# Shaping a minibinder against a bacterial lipocalin-like protein

The target is a bacterial lipocalin-like domain-containing protein, possibly just one domain of it. Its binding site consists mostly of β-strands and neighbouring loops.

Target sequence: MKRNHWRALTAGSLLLLAVLMSREADAREKSLADQLVGTWTLVLVDNVLPDGKRVQLYGAEPQGRLIFDGQGRYSLHILRAGRARFASSDKNQGTPEENQSTVRGTNSHFGRYSVNEKERTLTFHIDHASFPNWEGTEQRRTFTLTGDELKYIVPAPTTGGTGTVGEVKWRRAK

Starting binder, with 63 residues and three helices: GDEYLTPEEYLDMFSVEELREEFKSQLEEAREEGDAAASVPFDEDMDPETLKENFILFLQAQF

Structure prediction before any mutation:
């Protein structure tokens, strides 16, 4: 009697069922990647000092938008609200100070993103950026996602330094 | 208020020598991690104004 024939078919069926059940479980639990999909409005971009003071890297009311498209693409814009208007109203005729204010008050990049669900890290793979030298580089950030708030921390890279931590918060757009 | 600083106000609290060492240290760590901020220029001989400008750019580049 060929009992191995039955067990071989049963083993193949179990593997298919396991794959289907795993896919259904992922869909029901809504992965962190799925929860990130959508449009986010910037709340703050600060370095936080050990004494609790905050260095506002893009001013007190920074403006920005972050979009995750669910296809592994993102678009990010961060603007300082206090950028100087060009006195000439001509983009080709900015003073050095006006040009510098605009460049330093603007951070824009887009590309691909990935999420490590277990480690809760978000990686931006920068395909294009307003500062071209960032193209082809990555930003990897530990994040938390709490309701409509996305927060990620830029690690303080100096172990013997100030203990300063970069913090950015986004709120889900309504 | 006193709870908030501009980047310029923060950096002006330190000596040029302190800023140079801190920027170099943070830049080295960013390079080890392959972070985009590692692309910001640094030279041991940078004049103080350029040093502060580039360190602010580095802090901003992390976002």
């Amino acid at each position: 009697m060929k009992r191995n024939h039955w067990r071989a078919l049963t083993a193949g069926s179990l593997l298919l069922l396991a794959v289907l059940m795993s896919r259904e479980a992922d869909a029901r639990e809504k992965s962190l990647a799925d929860q990130l999909v959508g449009t986010w409005t910037l709340v703050l971009v600060d370095n936080v000092l050990p004494d609790g003071k905050r260095v506002q890297l893009y001013g007190a009311e920074p403006q920005g938008r972050l979009i995750f498209d669910g296809q592994g693409r993102y678009s990010l814009h961060i603007l300082r609200a206090g950028r100087a208007r060009f006195a000439s109203s001509d983009k080709n005729q900015g003073t050095p100070e006006e040009n510098q204010s605009t460049v330093r008050g603007t951070n824009s990049h887009f590309g691909r993103y990935s999420v490590n669900e277990k480690e809760r890290t978000l990686t931006f793979h920068i395909d294009h950026a307003s500062f071209p030298n960032w193209e082809g580089t990555e930003q990897r950030r530990t994040f938390t996602l709490t309701g409509d708030e996305l927060k990620y921390i830029v690690p303080a890279p100096t172990t013997g330094g100030t203990g300063t931590v970069g913090e950015v918060k986004w709120r889900r757009a309504k | 208020g006193d709870e908030y600083l501009t980047p310029e106000e923060y950096l002006d609290m330190f000596s040029v020598e302190e800023l140079r060492e801190e920027f170099k240290s943070q830049l080295e760590e960013a390079r080890e991690e392959g972070d985009a901020a590692a692309s910001v220029p640094f030279d041991e001989d940078m004049d103080p104004e350029t040093l502060k400008e580039n360190f602010i750019l580095f802090l901003q580049a992390q976002f």

All structures and effects described here come from computational prediction, not measurement. Each mutant is made from the baseline, the best design so far, and compared with it. Residues belong to the binder unless identified as the target's.

## Helix 2 and the surrounding contacts

What does Ser25Ala do in helix 2, where serine grazes target Thr158? Predicted binding is essentially unchanged. Alanine rests against target Thr159, and the hydroxyl appears dispensable.

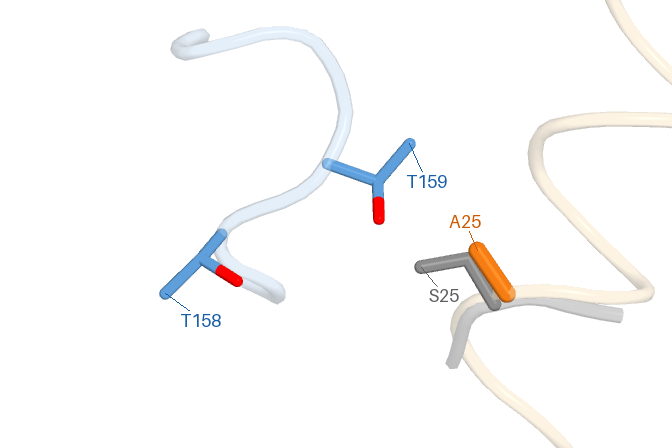
Ser25Ala near target Thr158 and Thr159, with the old side chain gray, the new one orange and target residues blue. The close-ups each come from a single predicted structure, whose polar contacts are dashed; the text counts only contacts that most of the models share.

How does Asp2Glu + Glu29Leu fare, given that Asp2 brushes target Lys53 and Glu29 lies against target Pro157? The pair is predicted to leave binding about the same. Glu2 forms a salt bridge with target Arg54 while Leu29 finds no lasting partner, so gain and loss may cancel.

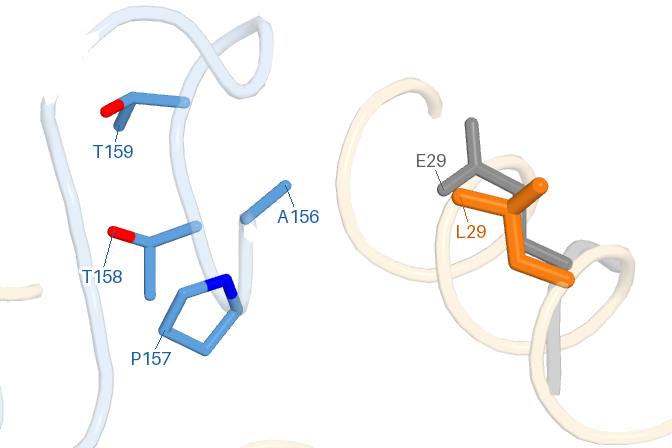
Glu29Leu with target Ala156, Pro157, Thr158 and Thr159.

Loop residue Ser39 touches target Asn133 and hydrogen-bonds to target Trp134, while Gln62 touches target Val154 and bonds through its backbone to target Arg141. What follows from Ser39His + Gln62Glu? Little change in binding is predicted. Glu62 keeps both contacts, and His39 lies against target Asn133 and Thr137, perhaps offsetting the lost hydrogen bond.

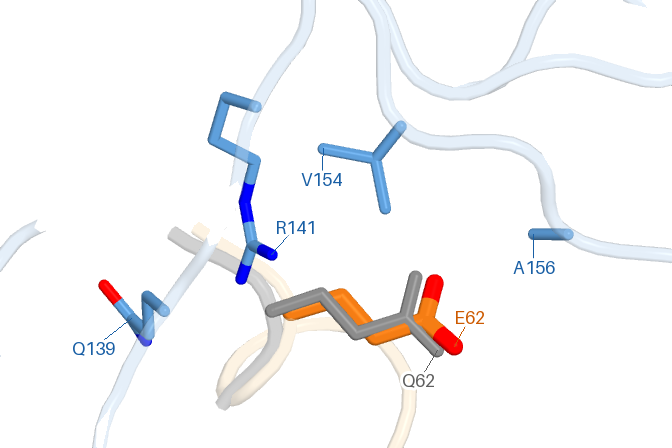
Gln62Glu with target Gln139, Arg141, Val154 and Ala156.

In helix 1, Pro7 sits on target Val55, Gln56 and Leu57, and Tyr10 on target Leu49 and Val55. Gln60, in helix 3, hydrogen-bonds with target Leu57 and Tyr58. What about Pro7Tyr + Tyr10Val + Ser39His + Gln60Glu, which also replaces the serine bonded to target Trp134? This mutant is predicted to impair binding severely, and it cannot be placed reliably on the target. Since His39 is tolerated in the previous mutant, disrupted helix 1 packing or the loss of the Gln60 amide is the likelier cause.

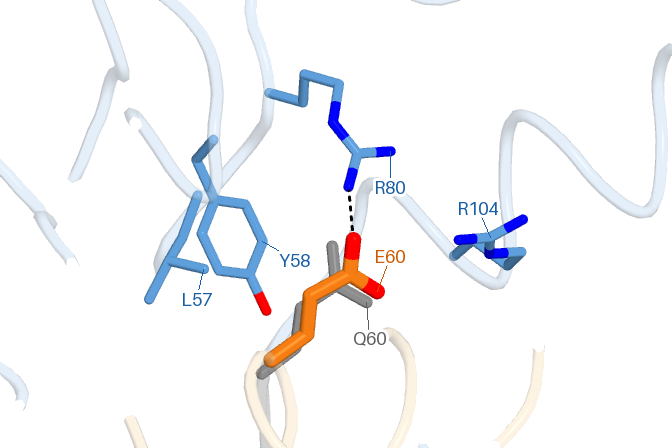
Gln60Glu with target Leu57, Tyr58, Arg80 and Arg104.

Does Asp2Pro + Tyr4Arg matter in the N-terminal loop, where Asp2 skims target Lys53 and Tyr4 covers target Arg54 and Gln56? Modelled binding holds level. Pro2 grazes target Gly52 and Arg4 still meets target Gln56, suggesting that the aromatic ring is optional.

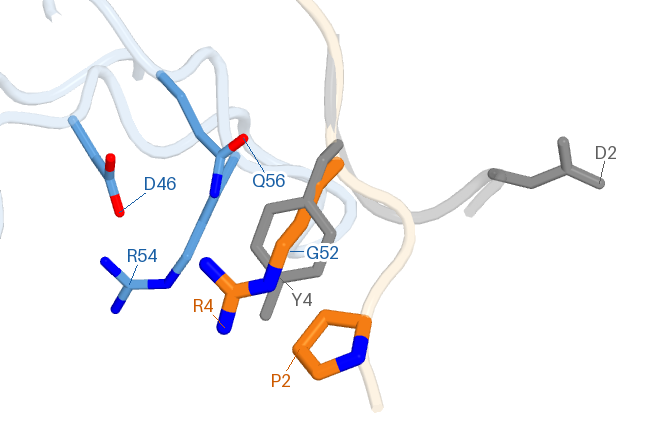
Asp2Pro + Tyr4Arg with target Asp46, Gly52, Arg54 and Gln56.

What happens with Ser39Lys + Leu59Ala, replacing the serine at target Asn133 and Trp134 and a helix 3 leucine resting on target Leu57? The combination is predicted to impair binding, leaving no trustworthy bound arrangement. Alanine may give up useful hydrophobic contact, or lysine may fit poorly, but the two effects cannot be separated.

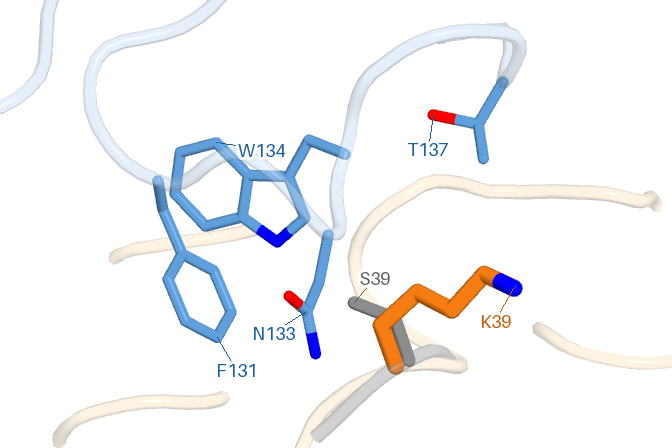
Ser39Lys with target Phe131, Asn133, Trp134 and Thr137.

## The terminal loops and helix 3

Glu3 pairs backbone to backbone with target Arg54, while the binder's own Leu57 has no regular target partner. How does Glu3Asp + Leu57Val compare? It is predicted to bind much like the baseline, still the starting design. Val57 brushes target Arg104, and Asp3 keeps the pairing, which presumably depends little on the side chain.

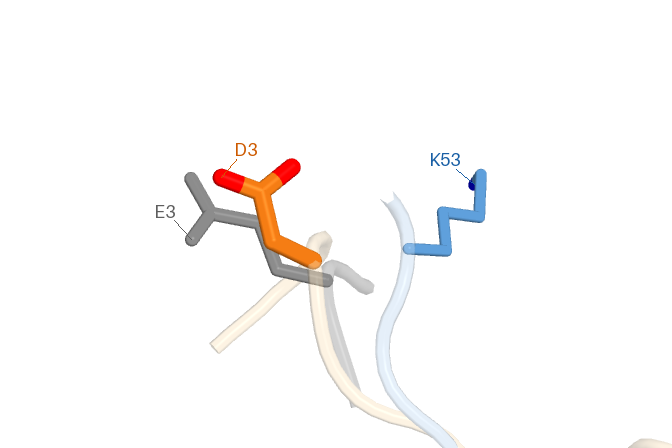
Glu3Asp near target Lys53.

What comes of Glu3Leu + Ser25Ala + Val40Ile + Phe63Val? Beforehand, Glu3 pairs with target Arg54, Ser25 skims target Thr158, loop residue Val40 lacks a steady target contact, and Phe63 lies on target Val45, Leu57, Val154, Gly166 and Val168. The mutant is predicted to improve binding and becomes the baseline.

Val63 now meets target Ile78 and bonds through its backbone to target Tyr152. Leu3 keeps its pairing, Ala25 grazes target Thr159, and Ile40 stays unengaged. Elsewhere, Ala36 gains packing with target Gln139 and Glu22 loses packing with target Thr158. The smaller valine may let the C-terminus settle differently, although no single replacement can be credited.

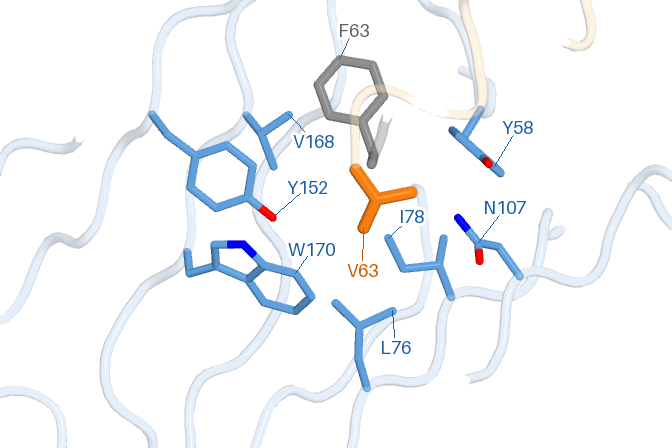
Phe63Val with target residues including Ile78, Tyr152 and Val168.

In helix 3, Glu53 forms a salt bridge with target Arg104, and the Gln60 side chain bonds to the backbone of target Leu57. What does Glu53Ile + Gln60Val do? Together they are predicted to impair binding. Ile53 touches target Gln100, while Val60 lies on target Leu57 and Tyr58 and keeps its backbone bond to the latter. Glu8 and Ile56 engage target Arg104, but Asp35 and Ala36 lose contacts with target Glu138, Gln139 and Arg141. Nonpolar packing seems a poor substitute for the lost polar links.

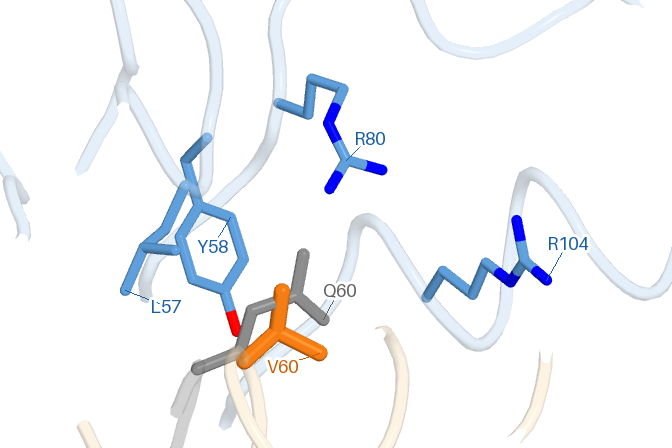
Gln60Val with target Leu57, Tyr58, Arg80 and Arg104.

And Gln60Phe alone, at that same contact with target Leu57 and Tyr58? This replacement is predicted to impair binding. The ring lies against target Tyr58, Arg80 and Arg104, but the side-chain hydrogen bond disappears, Leu59 leaves target Leu57, and helix 2 contacts shift. The site probably favors an amide donor, which glutamate and valine also lack.

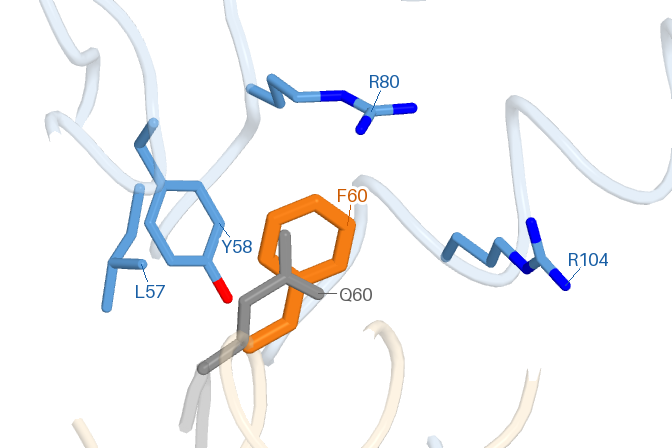
Gln60Phe with target Leu57, Tyr58, Arg80 and Arg104.

## The margins of the interface

Does Glu21Leu make a difference at a helix 2 position with no persistent target contact? Computed binding hardly moves. Leu21 only skims target Thr159, whose backbone now bonds to Glu22, so the leucine probably buries little surface.

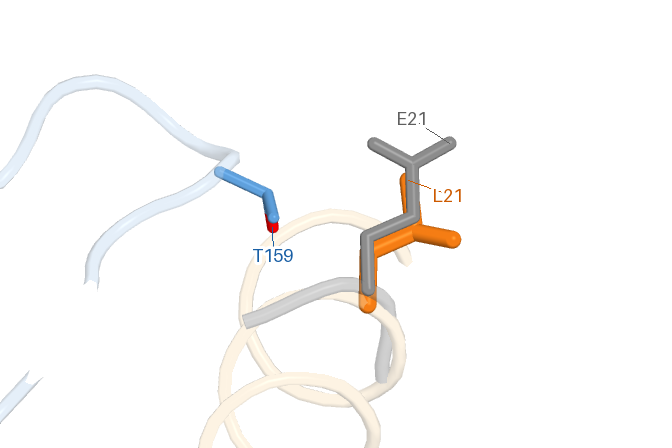
Glu21Leu near target Thr159.

What of Phe14Leu, in the loop after helix 1, where phenylalanine has no regular target partner? It is predicted to improve binding and joins the baseline. Leu14 has no such partner either, but Leu5 gains contact with target Lys53, and Glu22 hydrogen-bonds to the backbone and side chain of target Thr162. The effect looks indirect, perhaps through repacking within the binder.

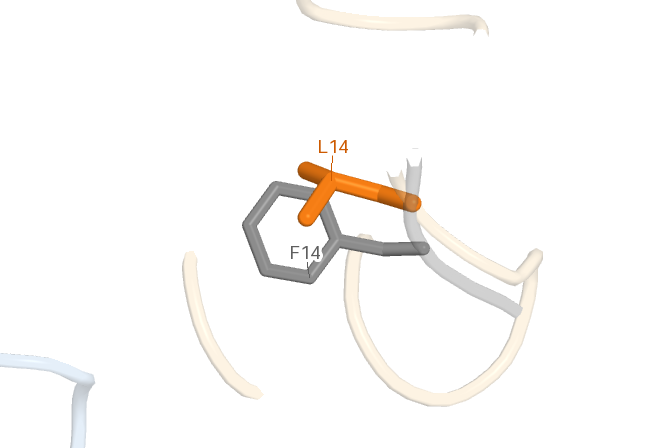
Phe14Leu, with no target residue close enough to draw.

How does Thr6Ser fare just before helix 1, where threonine brushes target Val55? No appreciable change in binding is expected. Serine makes the same light contact, so the methyl group seems unimportant.

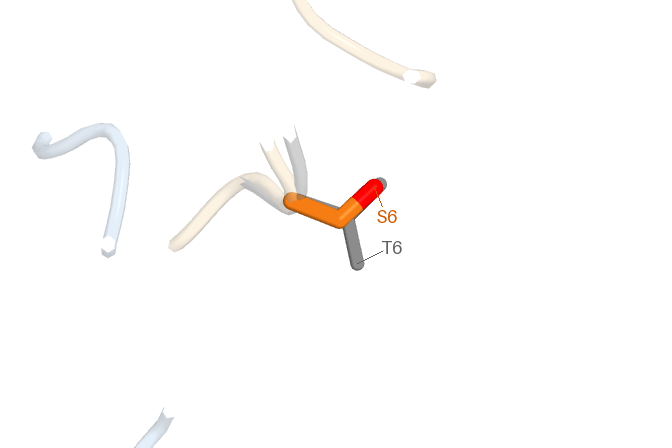
Thr6Ser, with no target residue within drawing range.

What does Glu53Asp do to the salt bridge with target Arg104? It is predicted to preserve binding. Aspartate keeps the bridge and nestles against the arginine, while the Val63 backbone gains a bond to target Gln139. Either acid apparently reaches far enough.

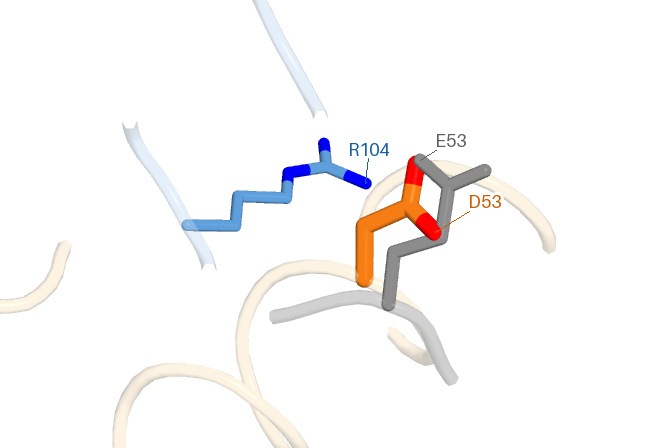
Glu53Asp beside target Arg104.

Does Glu32Ala matter, given that this helix 2 glutamate lacks a lasting target contact? The prediction is for similar binding. Alanine is equally unengaged, suggesting that the charge contributes little.

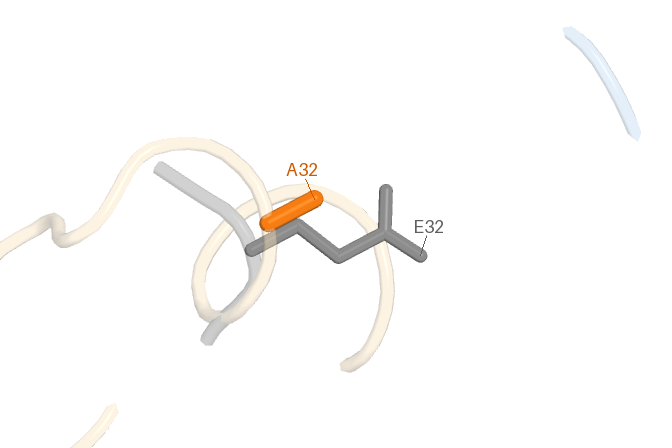
Glu32Ala, with no target residue near enough to show.

## Contacts around the target's arginines

Lys52 in helix 3 has no steady target partner, whereas Gln62 touches target Val154 and bonds through its backbone to target Arg141. What results from Lys52Arg + Gln62Asn? The pair is predicted to improve binding greatly and is carried into the baseline.

Arg52 remains unengaged, and Asn62 only grazes target Arg141, Val154 and Gly166. New hydrogen bonds join Asp35 to target Gln139, Gln60 to the backbone of target Arg104, and the Val63 backbone to target Arg141. Meanwhile, Val63 leaves target Ile78, and Ala36 loses a backbone bond to target Trp134. The shorter asparagine may let its neighbours reseat, but neither replacement is tested alone.

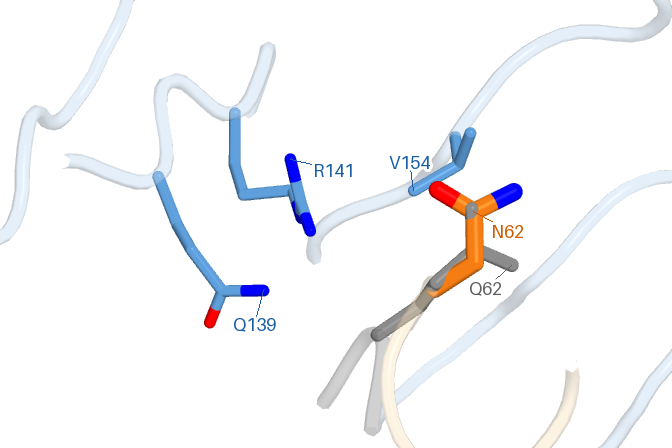
Gln62Asn with target Gln139, Arg141 and Val154.

What does Glu33Ala + Leu57Val do, now that Glu33 forms a salt bridge with target Arg140 and binder Leu57 rests on target Arg104? Binding is predicted to stay about the same, so the baseline stands. Val57 retains the packing while Ala33 loses the bridge, which therefore seems expendable.

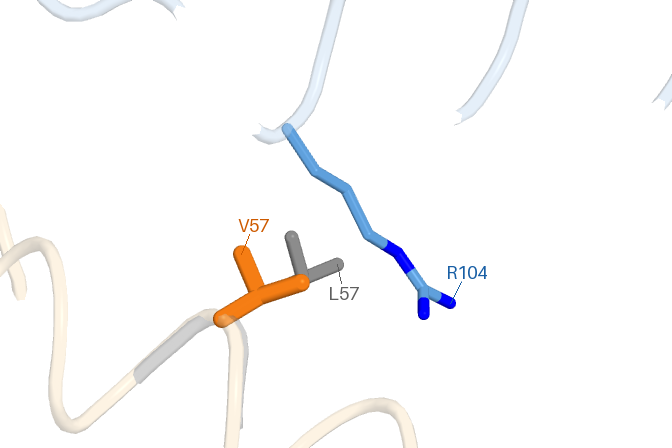
Binder Leu57Val beside target Arg104.

## The whole interface

The best design carries Glu3Leu + Phe14Leu + Ser25Ala + Val40Ile + Lys52Arg + Gln62Asn + Phe63Val. Its interface is confidently modelled, and it is predicted to bind far better than the start.

Its sequence: GDLYLTPEEYLDMLSVEELREEFKAQLEEAREEGDAAASIPFDEDMDPETLRENFILFLQANV

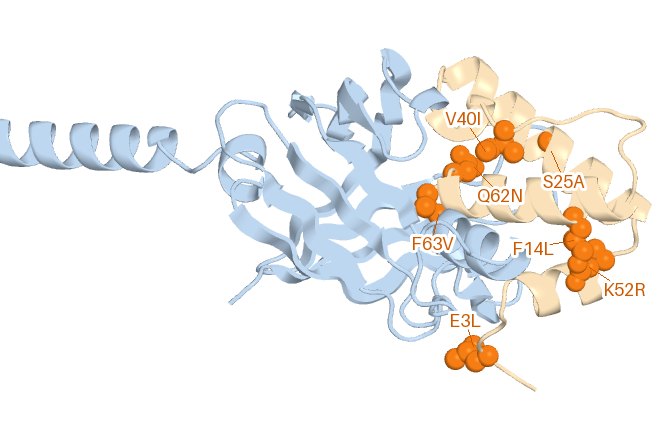
The final complex, with the target pale blue, the binder pale orange and side chains that differ from the start as orange spheres.

The predictions favor a binder whose backbone at positions 3 and 5 pairs with target Arg54 and Gln56, with considerable side-chain freedom at positions 2 to 4. Nonpolar surfaces from Pro7, Tyr10 and Leu59 cover target Leu49, Val55 and Leu57. On the polar side, Glu22 bonds to target Thr162 and Asp35 to target Gln139 and Arg141, while the small Ala36 and Ala61 fit against target Trp134.

They also favor glutamine at 60 to bond with the target backbone, leucine at 14, and, with less certain attribution, compact Asn62 and Val63 at the C-terminus. Either acid serves at 53. The changes to avoid are replacing the Gln60 amide with a nonpolar group and, on the evidence of combined replacements only, placing an acid there, disturbing Pro7 and Tyr10, or shrinking Leu59 alongside a lysine at 39.